# Tuning a nanobody against a DUF1491 family protein

The target, a DUF1491 family protein: MRITSELFVSQLMRRVFNDGGFAAVERKGAESAGAIYIVTRDRLGQVTLYAPAFQSLVEESGTRAFVREAQTEEVEFRARFEREARFDPDFWLVEIETSEPEKYLEILEA

The starting nanobody, numbered sequentially rather than by an antibody scheme: EVQLVESGGGVVQPGGSLRLSCVASRIIVRDSIMAWYRQTPGNQRDWLATIMIDGDTYYADSVKGRFTVSRDNAKNTVYLQMNSLRPEDTALYYCRDLLDGYWGQGTLVTVSS

The two are predicted to dock like this:
């Protein structure tokens, strides 16, 4: 079973809000199949990006898996975001506020 | 181009009530996730309330029980009912489309004793 990117994002945001967290789309992507990137930020301004796993990009399964990237500063994150937009204009960037991203995301080992 | 236009702000005494409106164009409110924020000078915008596509609502602790977000899909409008207003609620209030990232221009609420 495969759900659209927009539905995945809205369901994710609901789960975060339901647990008392905050969520917002920082960049809207293609509704049907845009790649989905998830970001968390700590109190010091450090950014953690959860990028789609290659298996999720090539598989037609309904489950989306992510790979945790090394934590960066906001400036470095923005630069990566700008580069990504030039090569893939259809991706989603979604911020979620949680100390337990694994509760919401299937995160594959690095 | 998406436009979100807030209105209903004004001056009110502590304990009073106001209802803010956010009229949307070029998006359909029922099909999006809509939220209210506020901002005081020199501070970041604070999230207050969200209404989901299916109508479920969520609130920040600071306003829970006093503020209610709702919508009228026929008017393509989102509302924020603000009750039991306090001086610290004085701020510029913004409507936001959380799926598309668009912000309104803001409407000023002043609560003064």
């Amino acid at each position: 079973m495969r759900i659209t990117s927009e539905l995945f994002v809205s369901q994710l945001m609901r789960r975060v809000f339901n647990d008392g967290g905050f969520a917002a789309v920082e960049r809207k992507g293609a509704e049907s199949a845009g790649a989905i990137y998830i970001v968390t930020r700590d109190r010091l301004g450090q950014v953690t990006l959860y990028a789609p796993a290659f298996q999720s990009l090539v598989e037609e399964s309904g489950t989306r898996a992510f790979v945790r990237e090394a934590q960066t500063e906001e400036v470095e994150f923005r630069a990566r975001f700008e580069r990504e937009a030039r090569f893939d204009p259809d991706f989603w960037l979604v911020e979620i506020e949680t100390s337990e991203p694994e509760k919401y995301l299937e995160i594959l080992e690095a | 181009e998406v436009q979100l236009v807030e209105s209903g702000g004004g001056v009110v005494q502590p304990g009073g009530s106001l209802r803010l409106s956010c009229v949307a164009s070029r998006i359909i409110v029922r099909d999006s996730i809509m939220a209210w924020y506020r901002q005081t000078p020199g501070n970041q915008r604070d999230w207050l309330a969200t209404i989901m596509i299916d109508g479920d609502t969520y609130y920040a602790d600071s306003v829970k029980g006093r503020f209610t977000v709702s919508r009228d899909n026929a008017k393509n409008t989102v509302y924020l009912q603000m009750n039991s207003l306090r001086p610290e609620d004085t701020a510029l209030y913004y409507c936001r489309d959380l799926l598309d990232g668009y912000w309104g221009q803001g409407t000023l609420v002043t609560v003064s004793s």

All structures and binding effects here are computed, not measured, and may be mistaken.

## CDR2 and CDR3 along the target's helix and strands

What does R96F/L99M do in the binder's CDR3?

Result: The variant scores below the starting design, which remains the incumbent. Binder R96 originally grazes target A24 and V25, while L99 sits loosely among target residues including V9, M13, V25 and W92. The swaps remove a charge and make position 99 more flexible, but the variant cannot be placed reliably, so contacts do not explain the loss.

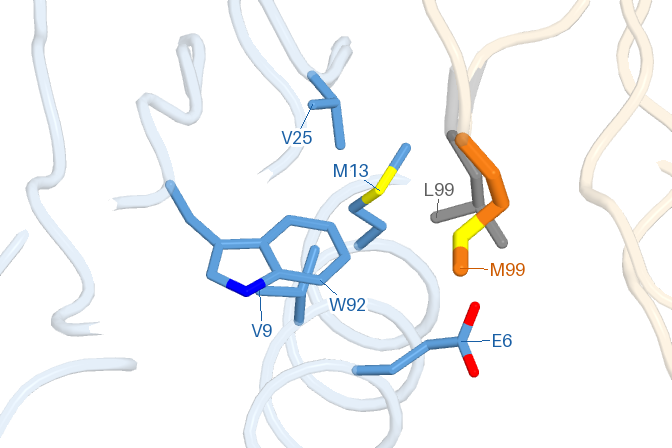
L99M overlaid on the earlier pose, with the old side chain gray, the new one orange, and target E6, V9, M13, V25 and W92 blue. Dashes in these pictures mark polar contacts in a single prediction; the text counts only contacts that most of the models share.

How does M52F/D56A fare in CDR2?

Result: Predicted binding is much stronger, and this variant becomes the incumbent. Where M52 rests against only target R14, F52 spans M13, R14 and F17 on the helix. A56 gives up a salt bridge to target R14, and binder Y58 gains a hydrogen bond to target N18. Covering nonpolar surface with a ring plausibly outweighs the lost charge pair, though neither swap is tested alone.

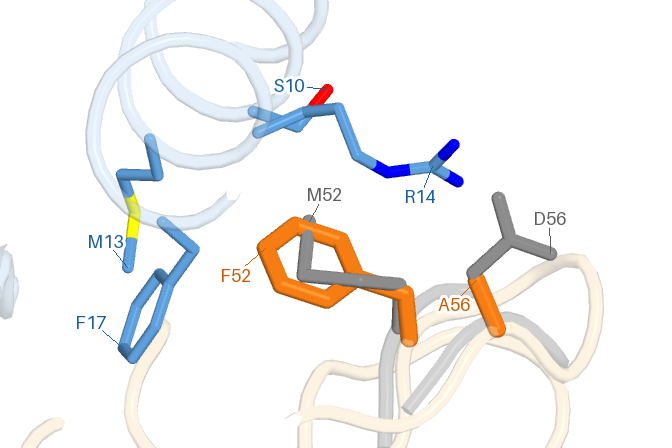
M52F/D56A beside target S10, M13, R14 and F17.

What happens with T50F/L99D, one swap in each loop?

Result: It scores far below the incumbent. Binder T50 lies against target F17, and L99 borders a largely nonpolar patch that also includes target E6. The new binding geometry is uncertain, but phenylalanine may crowd position 50, and aspartate may be costly to strip of water at 99.

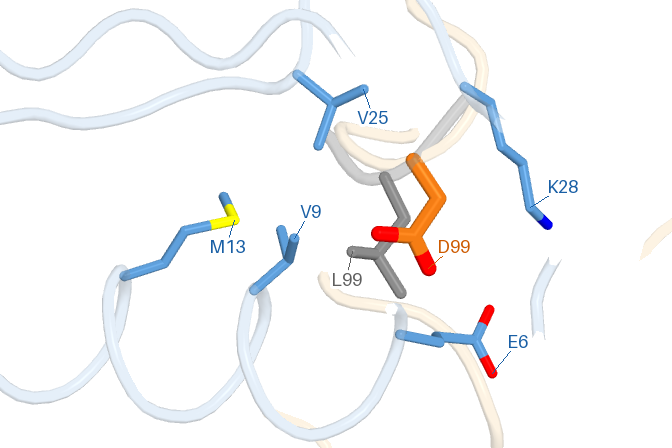
L99D overlaid on the earlier pose, near target E6, V9, M13, V25 and K28.

Where does F52E/L99V land?

Result: The pair is predicted to destabilize the complex greatly. Glutamate replaces the ring that covers target M13, R14 and F17, and valine shortens the binder's reach at 99. No dependable pose emerges, but the outcome suggests that an acid near target R14 does not make up for the nonpolar surface removed.

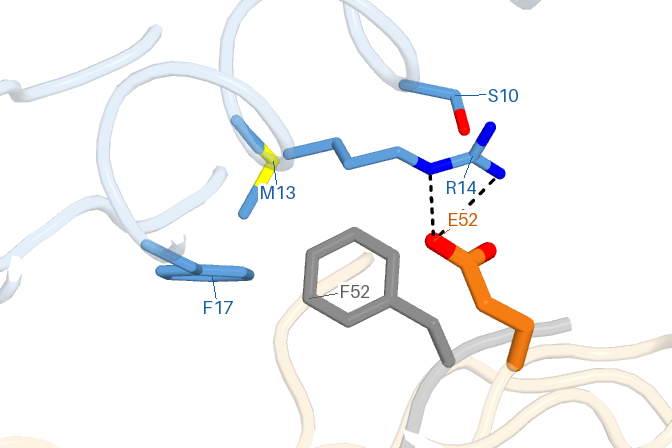
F52E beside target S10, M13, R14 and F17.

## CDR3 around target V25

What comes of L98W/G101L?

Result: It scores above the incumbent and takes its place. L98 contacts target M13 and F17 and makes a backbone hydrogen bond with V25. W98 trades that arrangement for contact with target E6, V9, S10, M13 and V25, while L101 brushes V25 and E26.

Binder L99 now settles against target V25, K28 and W92, although binder I33, Y37 and D100 lose contact with target M13, F22 and K28, respectively. The gain may reflect a reseating of the whole loop.

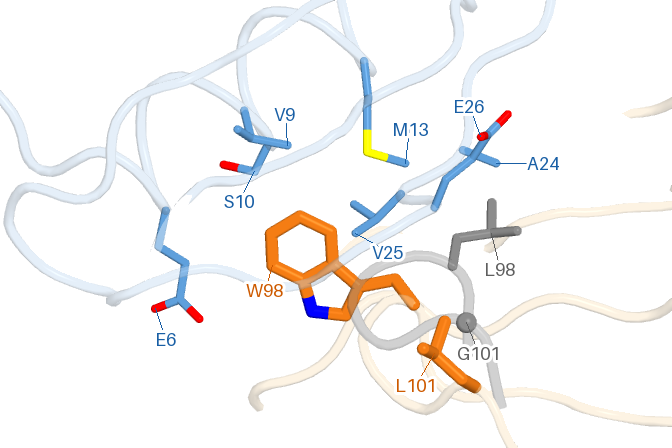
L98W/G101L among target E6, V9, S10, M13, V25 and E26.

How does W98L/D100N compare?

Result: Predicted binding is much weaker. L98 recovers its earlier contacts and backbone hydrogen bond, and N100 hydrogen-bonds to target K28, where D100 has no lasting partner. Binder I33 and Y37 also regain their contacts, but L99 loosens from target V25, K28 and W92. The added contacts apparently fail to repay what is lost.

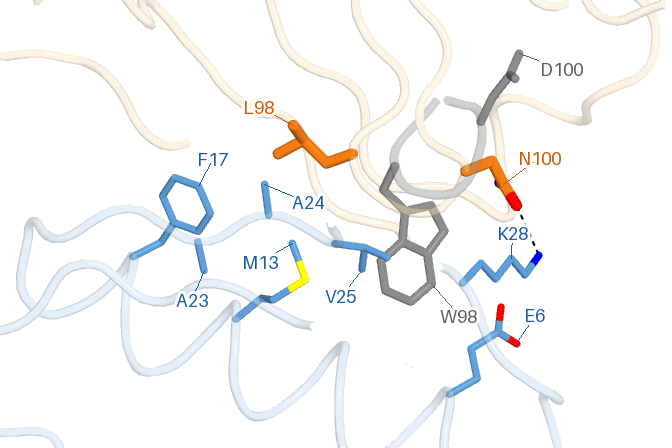
W98L/D100N with target M13, F17, V25 and K28.

And when the same reversal comes as Y58F/W98L?

Result: The variant scores about level with the incumbent, which stays. F58 loses the hydrogen bonds to target R14 and N18 but keeps its ring contacts. L98 again returns to its old position, and L99 again loosens. Tryptophan therefore looks dispensable in this setting: either Y58F offsets its removal, or D100N contributes much of the previous drop.

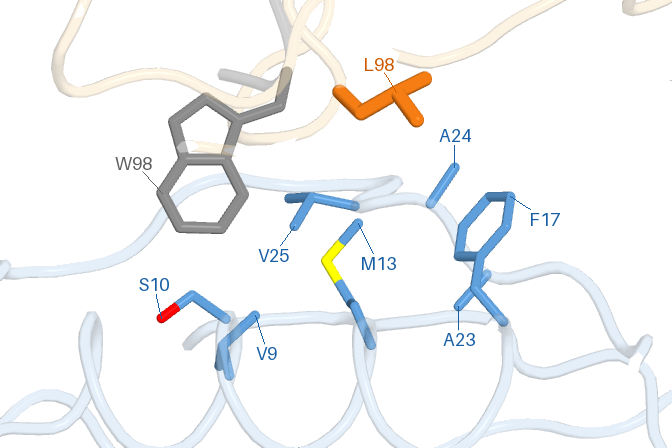
W98L with target V9, S10, M13, F17 and V25.

What is the effect of D100N/L101G?

Result: It is predicted to destabilize the complex severely. Contacts explain little, since D100 has no persistent partner, L101 only skims target V25 and E26, and the variant's placement is unresolved. Glycine may make the loop too flexible, or the charge at 100 may matter indirectly.

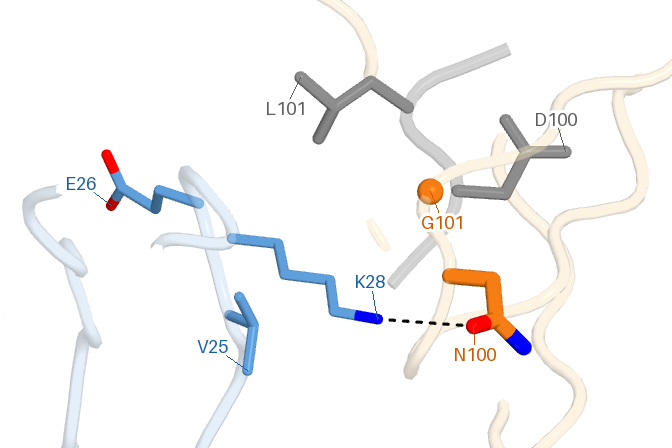
D100N/L101G near target V25, E26 and K28.

## CDR2 at target R14, and the edge of CDR3

How does the complex respond to A56S/L101E?

Result: This variant scores far below the incumbent. A56 has only glancing contact with target R14, as L101 does with target V25 and E26. Both swaps add polarity, and glutamate could be repelled by target E26, though without a trustworthy pose that remains a guess.

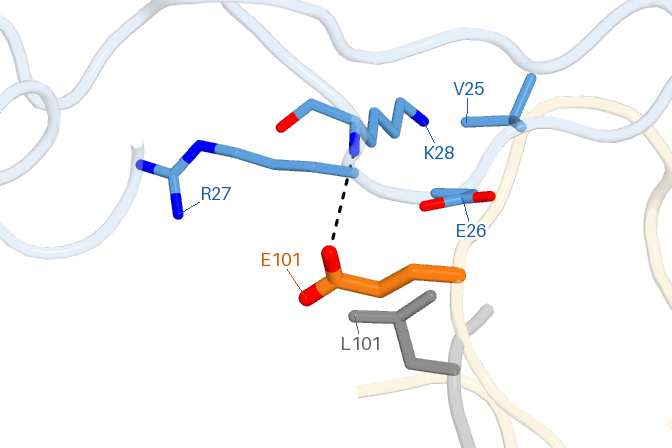
L101E beside target V25, E26, R27 and K28.

What does F52R/D54E do within CDR2?

Result: Predicted binding weakens sharply. In the incumbent, F52 covers the helix and D54 forms a salt bridge with target R14. The variant has no well-defined placement. Arginine would bring a like charge close to target R14, and the longer glutamate might misalign the salt bridge.

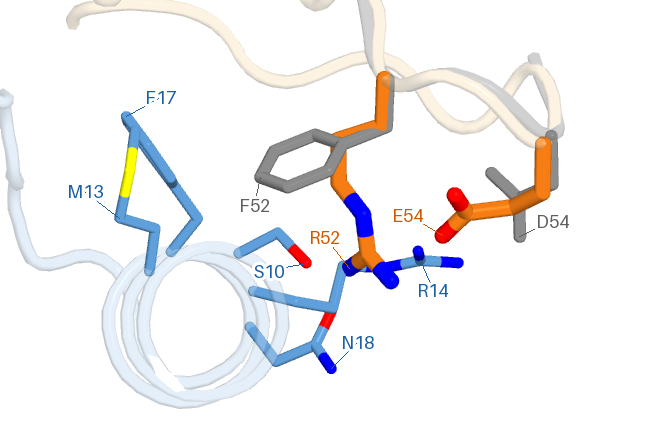
F52R/D54E overlaid on the earlier pose, near target M13, R14, F17 and N18.

How about A56S/L101I?

Result: It scores far lower than the incumbent. The light contacts of A56 and L101 offer no clear reason, and the new pose is uncertain. Isoleucine stays nonpolar but branches nearer the backbone, which may not suit the loop. A56S, shared with the L101E variant, could equally be responsible.

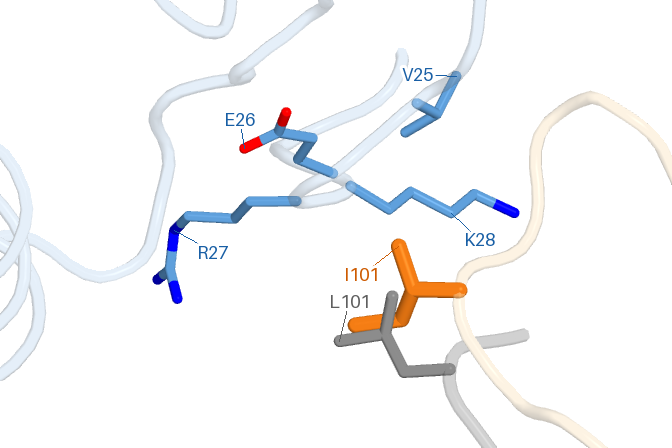
L101I beside target V25, E26, R27 and K28.

What follows from Y58Q/L101R?

Result: The swaps are predicted to destabilize the complex strongly. Y58 lies across target R14, F17 and N18. Glutamine can still form hydrogen bonds but lacks that flat surface, and arginine puts a charge at 101. Either could hurt, and there is no reliable geometry to separate them.

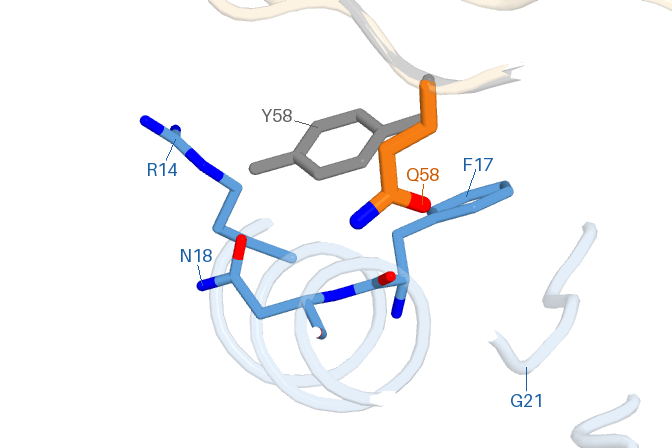
Y58Q overlaid on the earlier pose, near target R14, F17, N18 and G21.

Where does F52D/A56E come out?

Result: Predicted binding is far weaker. Both acids could in principle pair with target R14, yet no convincing pose forms. As with glutamate and arginine at 52, losing the ring over target M13 and F17 is a likely cost.

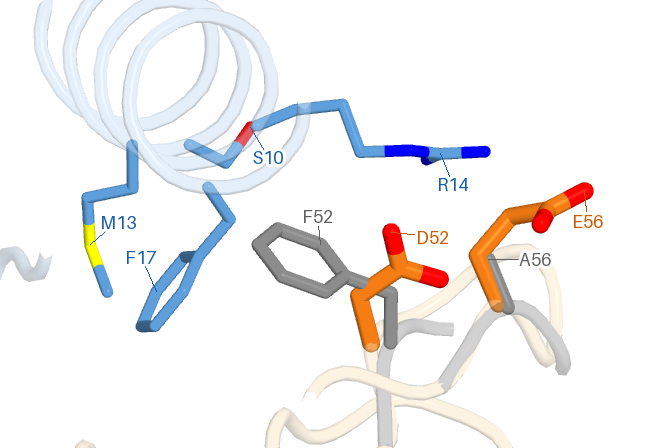
F52D/A56E overlaid on the earlier pose, near target S10, M13, R14 and F17.

What does Y58F/L101A change?

Result: The variant scores below the incumbent. F58 stays against target R14, F17 and N18 without tyrosine's hydrogen bonds, while A101 no longer keeps any regular contact with the target. Because Y58F also appears in a level variant, suspicion leans toward the shortened side chain at 101.

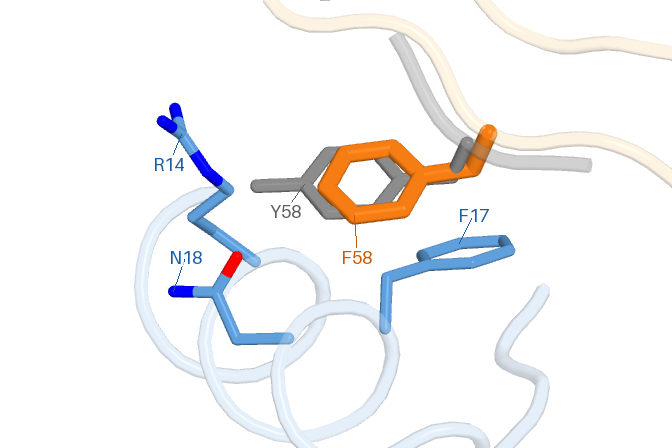
Y58F with target R14, F17 and N18.

## CDR1 and CDR3 near target S10 and V25

How does I33V/L101G fare?

Result: It scores far below the incumbent. Binder I33, in CDR1, only grazes target S10, and L101 is similarly peripheral. Those contacts do not account for the drop, and the variant's pose is unsettled. Both variants that restore G101 lose heavily, which hints at a role in loop shape.

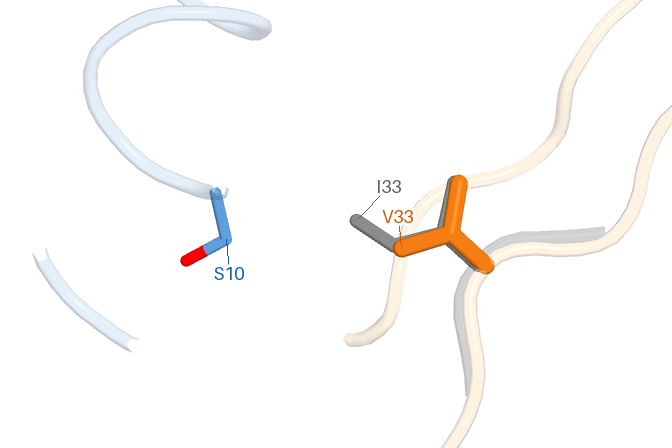
I33V overlaid on the earlier pose, beside target S10.

What happens with Y58F/L99V?

Result: Predicted binding is much weaker. L99 nestles against target V25, K28 and W92, and valine may be too short to do the same. The variant cannot be positioned with confidence, but the milder outcomes of earlier Y58F variants point toward L99V.

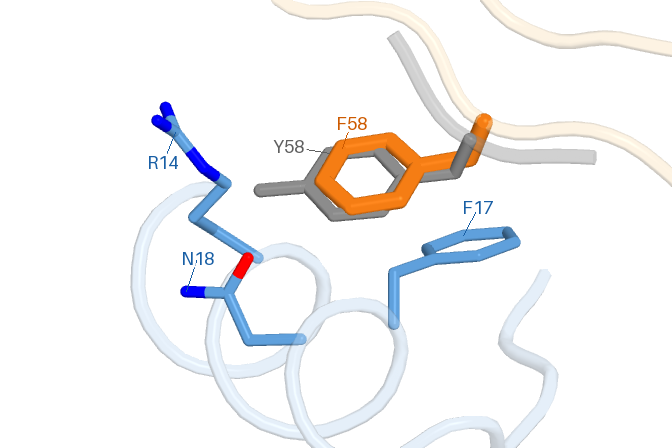
Y58F near target R14, F17 and N18.

What comes of I33T/W98T?

Result: The pair is predicted to destabilize the complex greatly. Threonine at 98 is probably too small to cover the surface that tryptophan spans, from target E6 to M13 and across to V25. The swap at 33 also adds polarity near target S10. With no clear pose, their shares are unknown.

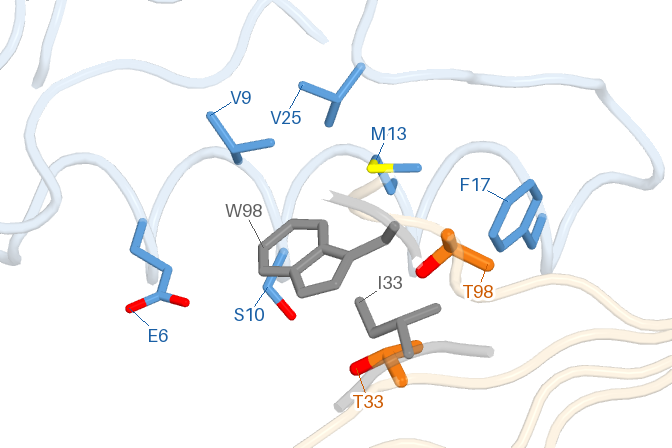
I33T/W98T among target E6, V9, S10, M13, F17 and V25.

## CDR2 around target F17

How does F52W/L101A compare?

Result: It scores far below the incumbent. W52 keeps contact with target M13, R14 and F17 and adds S10, while A101 falls away from the target. Wider contact is thus no guarantee of a gain. The bigger ring may fit awkwardly, adding to any cost of L101A.

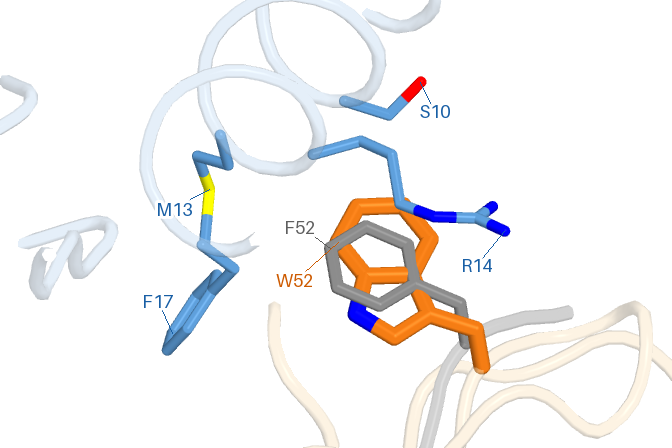
F52W beside target S10, M13, R14 and F17.

What is the effect of T50E/Y58F?

Result: The swaps are predicted to stabilize the complex, and the variant becomes the incumbent. T50 by now only brushes target F17, whereas E50 rests against it, perhaps through its methylene groups. F58 keeps its contacts with target R14, F17 and N18 but loses the hydrogen bonds. Closer packing around target F17 may explain the gain, though neither swap can take sole credit.

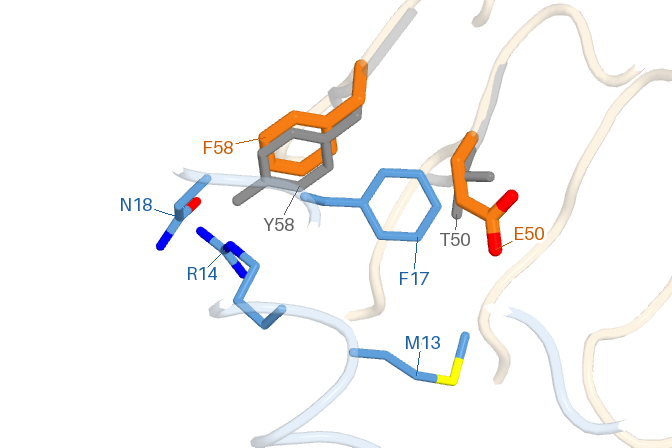
T50E/Y58F with target M13, R14, F17 and N18.

## What this target wants from a binder

The best design carries T50E/M52F/D56A/Y58F/L98W/G101L. It scores far above the start, and its interface is predicted with confidence.

Its sequence: EVQLVESGGGVVQPGGSLRLSCVASRIIVRDSIMAWYRQTPGNQRDWLAEIFIDGATFYADSVKGRFTVSRDNAKNTVYLQMNSLRPEDTALYYCRDWLDLYWGQGTLVTVSS

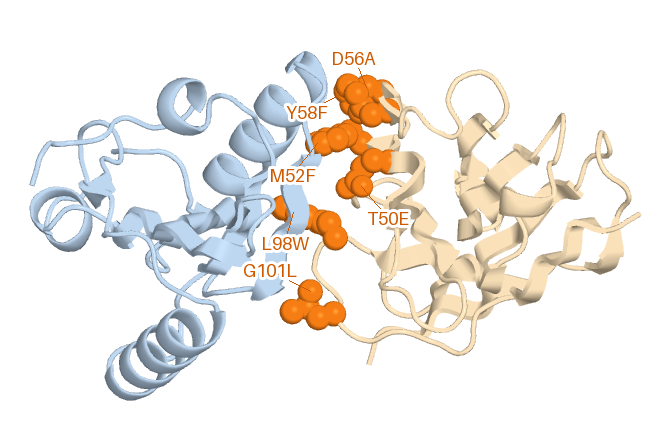
The whole final complex, with the target pale blue, the binder pale orange and the side chains that differ from the start as orange spheres.

The predictions favor aromatic cover for the target helix around M13, R14 and F17. Binder F52 and F58 supply it, helped by framework W47 against target F17 and F22. Binder E50 also meets target F17, and D54 keeps the salt bridge to target R14. At 58, the ring appears to matter more than the hydroxyl.

In CDR3, they favor large nonpolar side chains: W98 between the helix and target V25, L99 against target V25, K28 and W92, and L101 beside target E26. Leucine at 98 holds level when paired with F58. In CDR1, I33 remains against target S10.

They disfavor variants with a charge at 52, a small polar residue at 98, or a replacement for L99 or L101, even a conservative one. Since every variant changes two positions, these preferences are inferred from pairs of swaps.